# Tuning a nanobody against a bacterial dehydratase

A surface made of a short helix, a loop and the neighboring strands poses an awkward chemical problem when it carries many charged and small side chains. Its polar groups are already well served by water, and a binder must compensate for the water it displaces. The target here, 4a-hydroxytetrahydrobiopterin dehydratase from Paracoccus, presented such a site to a nanobody (VHH).

Target sequence: MILEPDDIARRLADRDGWSLSPDGKAITRRFDFKGFAKAVEMANLAGWLGNKRGHHPDVAFGWGYCQVSFTTHDAGGLTDADFAAAAHLDALLS

Starting nanobody: QVQLQESGGGLVQPGGSLRLSCAASGRISSRYDGSWFRQAPGKEREFVAVARWAGGITFYADSVQGRFTVSRDDAKNTVYLQMNSLKPEDTAVYYCAIKSELPTGSWKTYWGQGTQVTVSA

In silico complex, binder last:
């Protein structure tokens, strides 16, 4: 069930690290690292999380960074599943 | 570190207007969303309006659409809420929230301490 903009704004206000994509359809977190190894490790963690939850991120990474995004493609926007996955990733990193 | 200072609240009669301001001290990125939330006694905090950094986009809660206007003055790092045609139901503490990109590429929400708006005859 697609979330309304006010619900999205409320949830993002309480979740540091994550931001709303320009088109409003995804939430994104960027991680910065020294070098490539930790970026790959983050990408693998995000992938593992996606498999564990059955809700997969889009991941981009390179030297010094990894960017993780969640959206619900078949809904055409953000759902509870996107925020639950973001919360789970944050908990794994705490 | 960024601190937010809200101003412009007060007592106003129904049908009146107020303009809230939220000035950020310290450094913030030009990439930030400025938003307003409000909380009436005994109720949960609710979203009011947001001015997004992307494309000048604004969104409003249905209850304030057409009466409130959110805007940004990036030269002053200030977010505004123009409130027109005020109703008793608008009585609440209004909170500014700025969600800003940090130099690390992460994002953080900063909250003001709130300003009281009371709409009463």
């Amino acid at each position: 069930m697609i979330l309304e903009p006010d619900d999205i704004a409320r949830r993002l206000a309480d979740r540091d690290g994550w931001s709303l994509s320009p088109d409003g359809k995804a939430i994104t977190r960027r991680f910065d690292f020294k070098g490539f190894a930790k970026a790959v490790e983050m990408a693998n963690l995000a992938g593992w999380l996606g498999n564990k939850r059955g809700h997969h991120p889009d991941v981009a990474f390179g030297w010094g960074y990894c960017q993780v995004s969640f959206t619900t493609h078949d809904a055409g926007g953000l759902t509870d599943a996107d925020f639950a996955a973001a919360a789970h990733l944050d908990a794994l990193l705490s | 570190q960024v601190q937010l200072q809200e101003s412009g609240g007060g007592l106003v009669q129904p049908g009146g207007s107020l303009r809230l301001s939220c000035a950020a001290s310290g450094r913030i990125s030009s990439r930030y969303d400025g938003s307003w939330f409000r909380q009436a006694p005994g109720k949960e905090r609710e979203f009011v309006a947001v001015a997004r950094w992307a494309g000048g986009i604004t969104f409003y809660a249905d209850s304030v659409q057409g009466r409130f206007t959110v805007s940004r003055d990036d030269a002053k790092n200030t977010v505004y809420l123009q409130m027109n045609s005020l109703k008793p139901e608008d009585t609440a503490v209004y909170y500014c929230a700025i969600k800003s990109e940090l130099p690390t590429g992460s994002w953080k929400t900063y909250w003001g301490q709130g300003t009281q708006v009371t709409v009463s005859a």

Residues are numbered sequentially along each chain, without an antibody numbering scheme. All structures and all gains or losses in binding were computed, and none was checked by experiment.

In the starting model, the nanobody's framework covered the target's helix. Binder Phe47 lay against target Asp6 and Ala9, Phe37 against Arg10 and Ala13, and Trp111 against Ala13, while binder Arg45 formed a salt bridge with target Asp14. The binding loops CDR2 and CDR3 met the target's loop, from Arg15 to Gly24. Each trial made one or more swaps in the incumbent, the best design up to that point, and was compared with it.

## Trial 1: arginine 52 to asparagine

Changing arginine 52 to asparagine in CDR2 gave a much poorer predicted binder. The arginine had rested on target Leu20 and hydrogen bonded to the backbone of Leu20, Ser21 and Pro22. With asparagine, no reliable complex emerged. An amide can donate hydrogen bonds, but this one probably lacked the reach of arginine's long chain and broad guanidinium group.

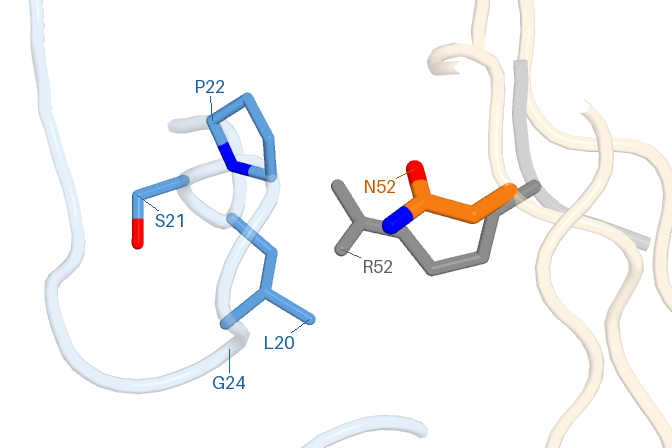
Arginine 52 to asparagine beside target Leu20, Ser21 and Pro22, with the old side chain gray, the new one orange and target residues blue. Each close-up shows one of several predicted models, with close polar atoms joined by dashes; the text goes by what most predictions agree on, which may be fewer bonds.

## Trial 2: threonine 109 to arginine

The predicted effect of threonine 109 to arginine, in CDR3, was strongly negative. The threonine had nestled against target Ala13 and hydrogen bonded to its backbone, while its own backbone bonded to target Asp16. The variant could not be placed with confidence, which suggested that a long side chain was unsuited to so close an approach.

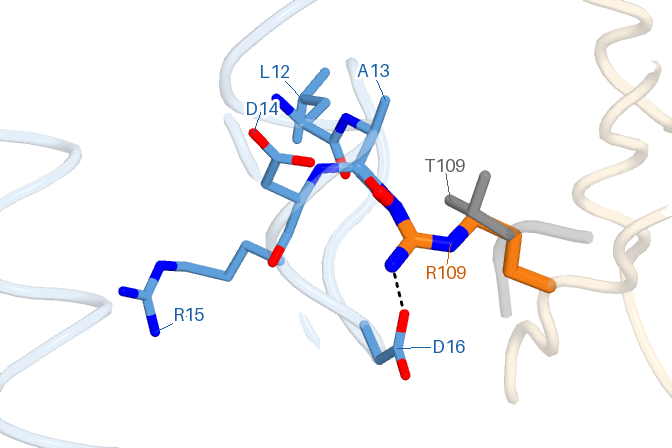
Threonine 109 to arginine, with target residues Leu12 through Asp16.

## Trial 3: glycine 105 to serine

Swapping glycine 105 to serine in CDR3 left predicted affinity essentially unchanged. Glycine had only grazed target Arg30 and Asp32, whereas serine leaned on Arg30 and hydrogen bonded to Asp32. The new bond may merely have replaced one to water. The starting design remained the incumbent.

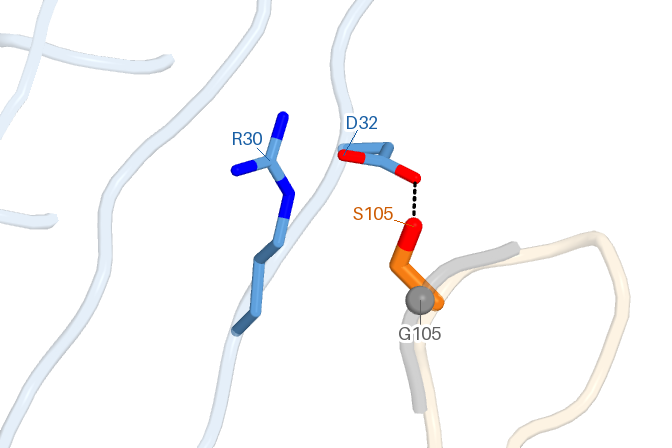
Glycine 105 to serine near target Arg30 and Asp32.

## Trial 4: threonine 109 to valine

Threonine 109 to valine was heavily disfavored by the calculation, and the binding arrangement became uncertain. The comparison was instructive because valine has nearly threonine's shape, with a methyl in place of the hydroxyl. The hydrogen bond to the backbone of target Ala13 therefore appeared to matter beyond simple fit.

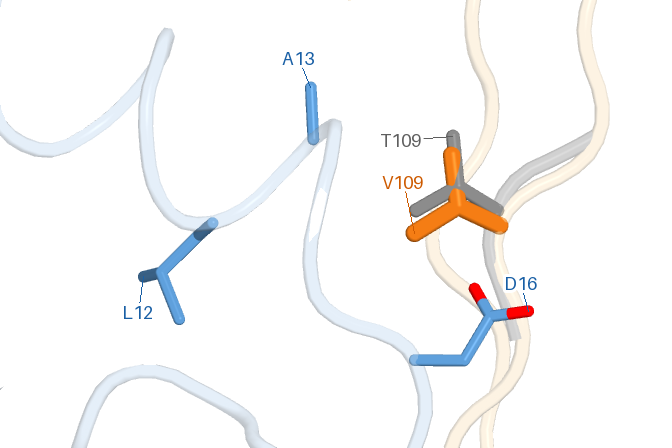
Threonine 109 to valine, overlaid on the earlier design's pose, with target Leu12, Ala13 and Asp16.

## Trial 5: lysine 99 to tryptophan

With lysine 99 to tryptophan in CDR3, predicted affinity was far lower. The lysine had hydrogen bonded to the backbone of target Leu12, Arg15 and Trp18, where the helix gives way to the loop. Carbonyl oxygens at the end of a helix are natural partners for an ammonium group. A rigid, neutral indole presumably could not serve them, and no dependable model resulted.

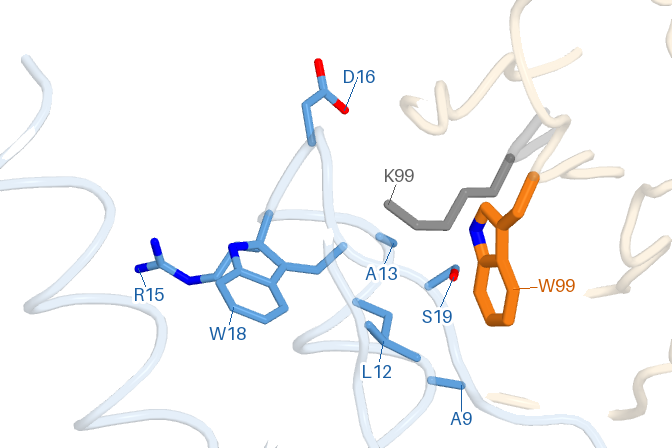
Lysine 99 to tryptophan among target residues including Leu12, Arg15 and Trp18.

## Trial 6: threonine 109 to glutamate

The variant carrying threonine 109 to glutamate scored far below the incumbent and had no well-defined position on the target. A carboxylate cannot replace a hydroxyl as a donor to the backbone of target Ala13, and target Asp14 and Asp16 might also have repelled it. Since arginine had fared poorly too, charge alone was an unlikely explanation.

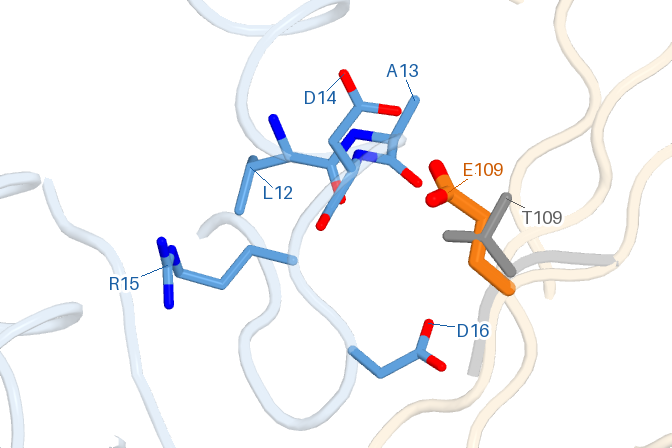
Threonine 109 to glutamate, overlaid on the earlier design's pose, with target Leu12 through Asp16.

## Trial 7: tryptophan 107 to asparagine

Tryptophan 107 to asparagine, in CDR3, made a better predicted binder and became the incumbent. The tryptophan had paired backbone to backbone with target Gly17, and had both covered and hydrogen bonded to target Ser19. Asparagine kept the hydrogen bonding and packed on Gly17 instead.

Nearby, the backbone of binder Leu102 gained a hydrogen bond to target Ser19, and binder Pro103 met target Thr28, although binder Lys108 lost its salt bridge with target Asp16. Removing the bulky ring seemed to let CDR3 settle more closely against the target.

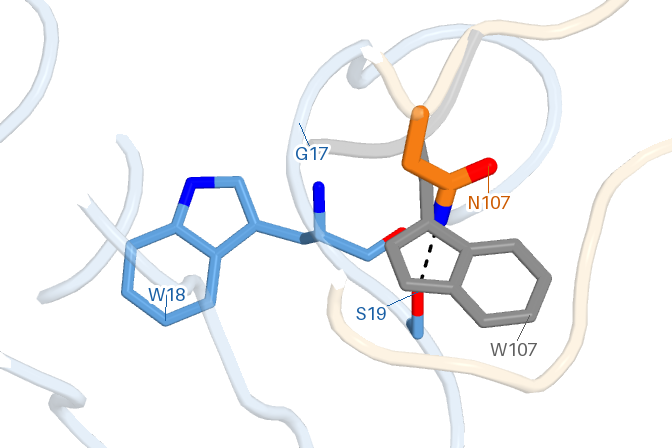
Tryptophan 107 to asparagine beside target Gly17, Trp18 and Ser19.

## Trial 8: lysine 99 to valine

Predicted binding fell sharply with lysine 99 to valine. In the incumbent, the lysine touched target Leu12 and bonded to the backbone of Arg15 and Trp18. Valine, like tryptophan, yielded no trustworthy complex. Losses with both a small and a large side chain pointed to the missing ammonium group as the likely cause.

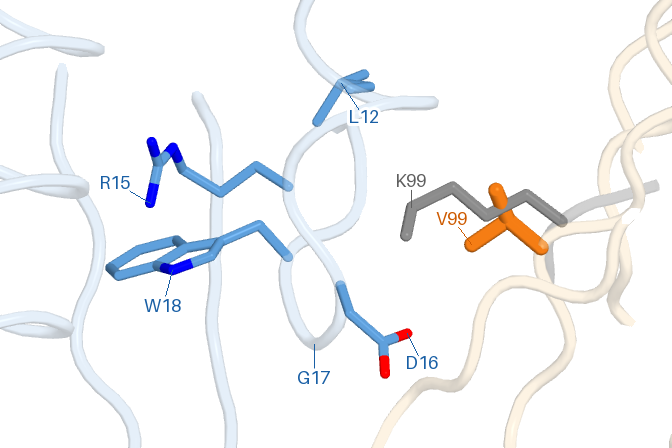
Lysine 99 to valine, with target Leu12 and Arg15 through Trp18.

## Trial 9: phenylalanine 59 to valine, glycine 105 to alanine, lysine 108 to arginine

Together, phenylalanine 59 to valine, glycine 105 to alanine and lysine 108 to arginine had a positive predicted effect, and all were carried forward. In CDR2, valine kept phenylalanine's contact with target Pro5 and added Asp6. In CDR3, alanine rested on target Asp32, which glycine had hardly reached, and arginine lay against target Asp16 as lysine had. Binder Lys99 no longer touched target Leu12. A snugger fit at the margins was plausible, but no single swap could be credited.

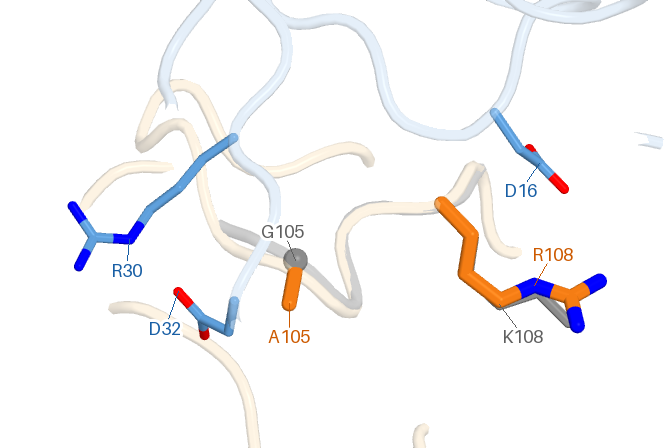
Glycine 105 to alanine and lysine 108 to arginine, with target Asp16, Arg30 and Asp32.

## Trial 10: threonine 109 to lysine

The calculation strongly disfavored threonine 109 to lysine. The threonine's contacts with target Ala13 and Asp16 gave way to an unreliable model. Lysine can donate hydrogen bonds, but its donor lies much farther from the main chain, so the position apparently needed one at short range.

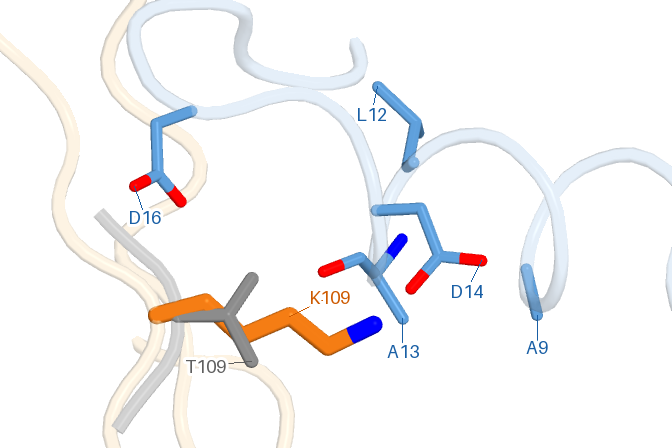
Threonine 109 to lysine, overlaid on the earlier design's pose, near target Ala13, Asp14 and Asp16.

## Trial 11: alanine 54 to leucine

Alanine 54 to leucine, in CDR2, lowered predicted affinity. Both side chains packed on target Pro22, so the contacts did not explain the loss. The extra nonpolar bulk found no new partner, and alanine was kept.

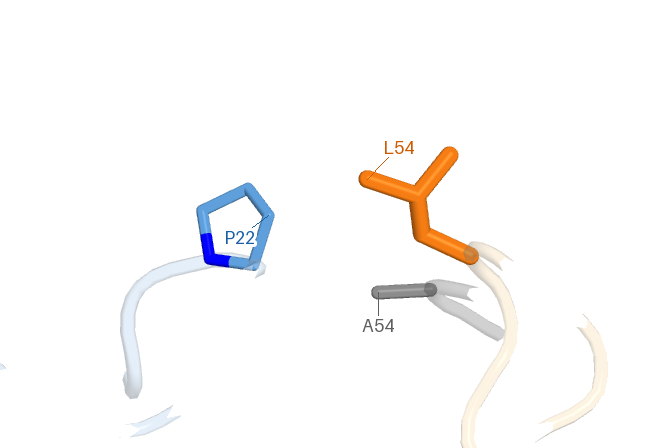
Alanine 54 to leucine against target Pro22.

## Trial 12: valine 59 to tryptophan, glutamate 101 to leucine, alanine 105 to lysine

Combining valine 59 to tryptophan, glutamate 101 to leucine and alanine 105 to lysine produced a far poorer predicted binder. Tryptophan kept target Pro5 but lost Asp6, and lysine only brushed target Arg30 and Asp32. In CDR3, Leu101 packed on target Leu20 and made a backbone hydrogen bond to Ser19, where glutamate had scarcely made contact.

Binder Lys99 regained target Leu12, but binder Ala54 left target Pro22, and binder Leu102 lost its bond to Ser19. The loops may have shifted to accommodate the swaps, whose separate effects remained unknown.

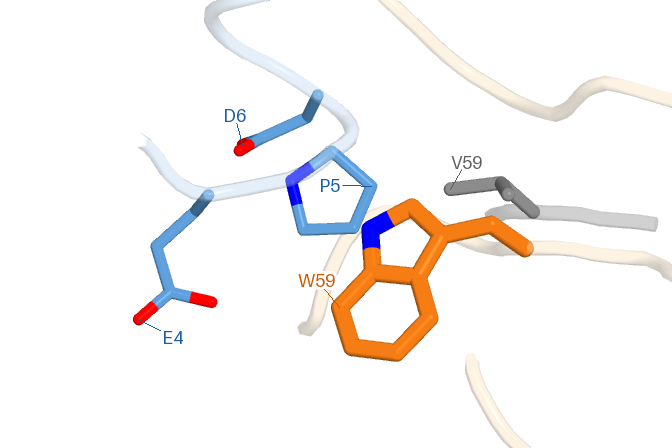
Valine 59 to tryptophan near target Glu4, Pro5 and Asp6.

## Trial 13: arginine 52 to isoleucine

Arginine 52 to isoleucine scored well below the incumbent, a large drop that left the complex poorly defined. Here the arginine lay on target Leu20 and bonded to the backbone of Ser21 and Pro22. Isoleucine could in principle pack against a leucine, but it offered nothing to those backbone groups.

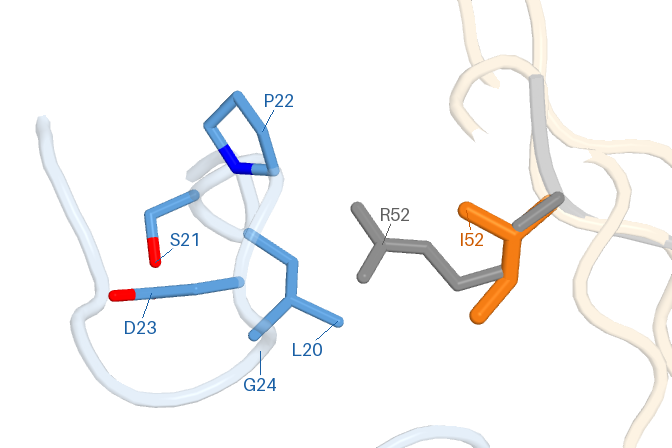
Arginine 52 to isoleucine, overlaid on the earlier design's pose, with target Leu20 through Gly24.

## Trial 14: arginine 52 to glycine

For arginine 52 to glycine, the predicted effect was severely negative, and no convincing complex formed in the model. Glycine removed the side chain that had held target Leu20, Ser21 and Pro22. Because it adds no bulk, the result suggested that the losses at this position came from missing interactions more than from crowding.

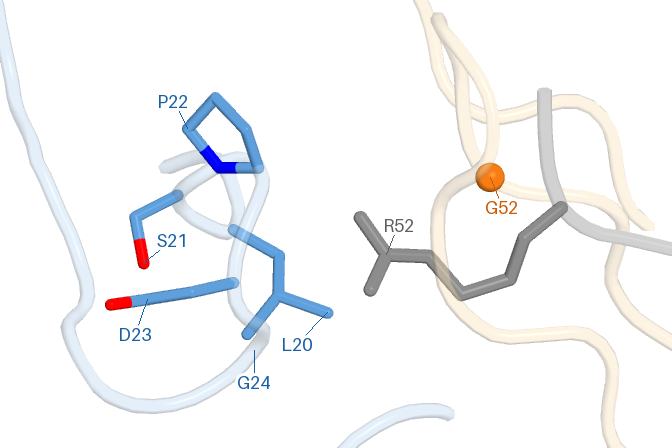
Arginine 52 to glycine beside target Leu20 through Gly24.

## Trial 15: arginine 52 to tyrosine, valine 59 to arginine, threonine 109 to alanine

A design with arginine 52 to tyrosine, valine 59 to arginine and threonine 109 to alanine had much lower predicted affinity and could not be positioned reliably. It gave up the side chains that bonded to the target's backbone at Ser21, Pro22 and Ala13, and replaced the valine that touched target Pro5 and Asp6. Earlier trials made positions 52 and 109 likely contributors, but revealed nothing about arginine at 59.

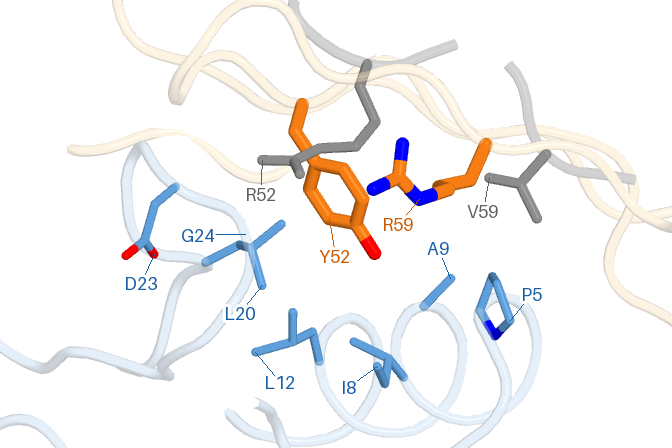
Arginine 52 to tyrosine and valine 59 to arginine, with target residues including Pro5, Leu20 and Asp23.

## Trial 16: serine 100 to leucine, asparagine 107 to alanine, arginine 108 to lysine

The CDR3 swaps serine 100 to leucine, asparagine 107 to alanine and arginine 108 to lysine were jointly disfavored by the calculation. Serine had skimmed target Ser19, and leucine found no lasting partner. Alanine kept the backbone pairing with target Gly17 and packed on it, but lost asparagine's bond to Ser19. Lysine still touched target Asp16.

Binder Lys99 recovered target Leu12, while binder Leu102 lost its bond to Ser19 and binder Ala105 left target Asp32. Weaker hydrogen bonding around Ser19 was a reasonable explanation, though it was not isolated.

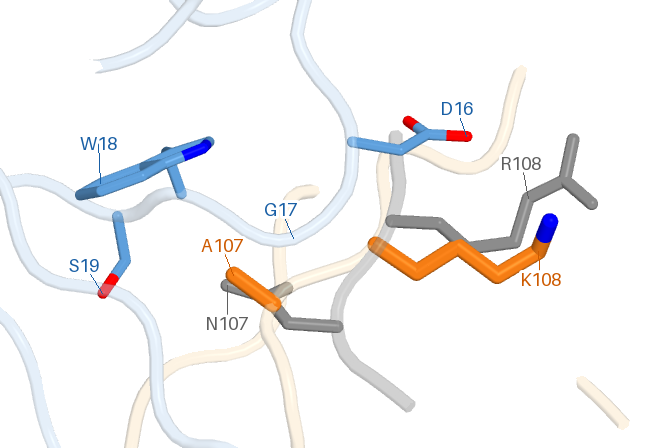
Asparagine 107 to alanine and arginine 108 to lysine along target Asp16 through Ser19.

## Trial 17: proline 103 to isoleucine

Predicted affinity was higher with proline 103 to isoleucine in CDR3, and this variant became the incumbent. Proline had touched target Thr28 and Gln67 on the strands. Isoleucine kept Thr28 and exchanged Gln67 for Arg30. Its branched side chain probably fitted better against threonine's methyl and the hydrocarbon stem of arginine, although freeing the backbone from proline's ring may also have helped.

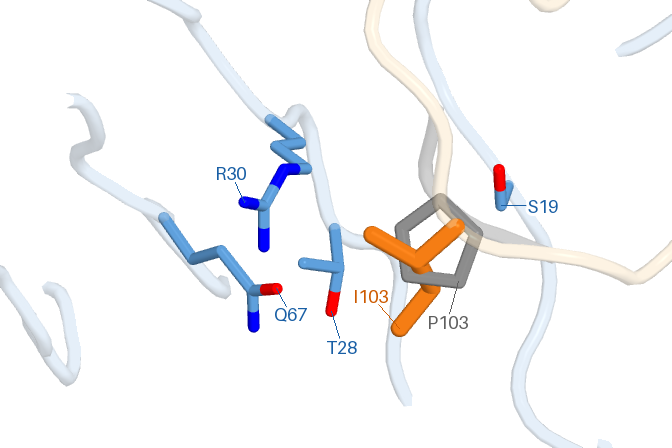
Proline 103 to isoleucine, with target Ser19, Thr28, Arg30 and Gln67.

## Trial 18: leucine 102 to arginine, isoleucine 103 to tyrosine, asparagine 107 to aspartate

Leucine 102 to arginine, isoleucine 103 to tyrosine and asparagine 107 to aspartate together scored far below the incumbent. The replaced residues had bonded to target Gly17 and Ser19 and packed on Thr28 and Arg30. New charges and a larger ring might have unsettled this part of CDR3, but the model was too uncertain to show which mattered.

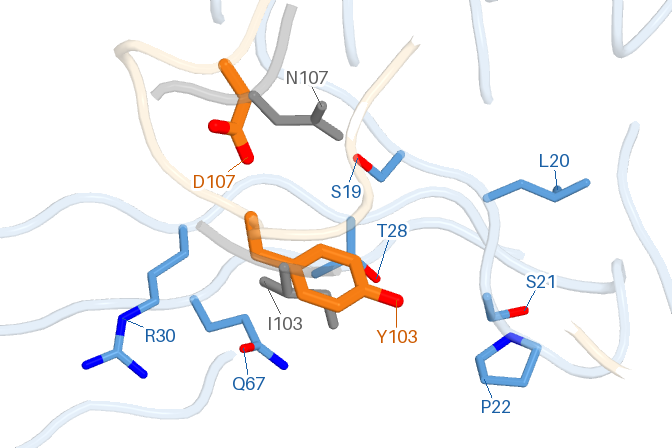
Isoleucine 103 to tyrosine and asparagine 107 to aspartate, with target residues including Ser19, Thr28 and Arg30.

## Trial 19: arginine 52 to asparagine

Repeated in the current incumbent, arginine 52 to asparagine again made a much poorer predicted binder, with no credible docked arrangement. The gains elsewhere evidently did not compensate for losing the arginine's hold on target Leu20, Ser21 and Pro22.

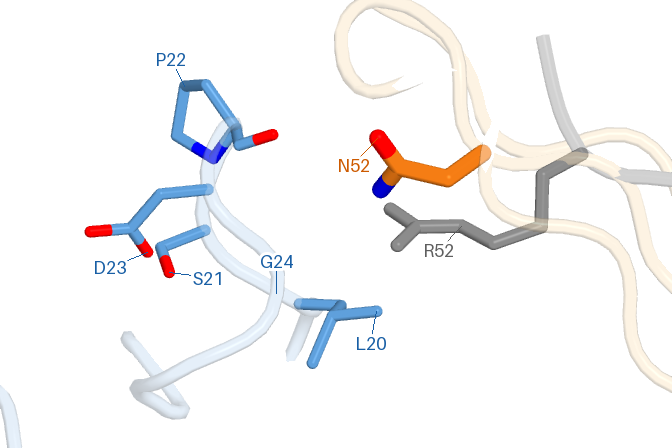
Arginine 52 to asparagine, with target Leu20 through Gly24.

## The resulting design and its site

The best design was that of trial 17, a far better predicted binder than the start, with a confidently modelled interface. It carried phenylalanine 59 to valine, proline 103 to isoleucine, glycine 105 to alanine, tryptophan 107 to asparagine and lysine 108 to arginine.

Final nanobody: QVQLQESGGGLVQPGGSLRLSCAASGRISSRYDGSWFRQAPGKEREFVAVARWAGGITVYADSVQGRFTVSRDDAKNTVYLQMNSLKPEDTAVYYCAIKSELITASNRTYWGQGTQVTVSA

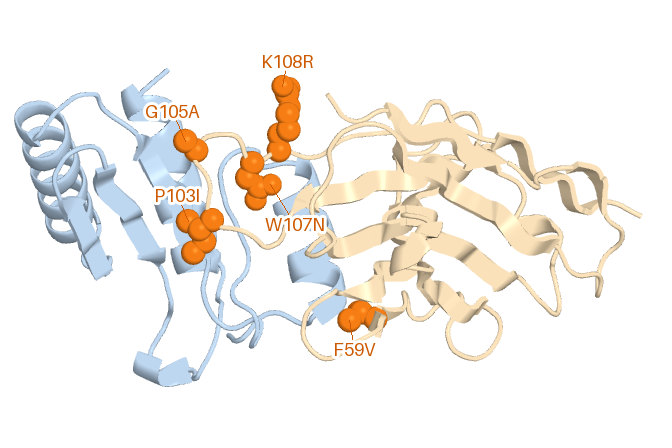
The final complex, with the target pale blue, the binder pale orange and side chains that differ from the start as orange spheres.

Above all, the predictions favored well-placed hydrogen bond donors facing the target's backbone. These were binder Arg52, reaching target Ser21 and Pro22; binder Lys99, reaching Arg15 and Trp18; and the short hydroxyl side chain of binder Thr109, at Ala13. Every replacement tried at these positions was strongly disfavored. The framework residues covering the helix persisted throughout but were never varied.

Around that core, the calculation preferred a compact polar residue at binder position 107, beside target Gly17 and Ser19, and a branched nonpolar one at 103, against target Thr28 and Arg30. Binder Val59, Ala105 and Arg108 were favored only as a group. The predictions argued against removing the donors or altering their reach, against enlarging binder Ala54 to leucine, and against assuming that an added surface hydrogen bond improves binding.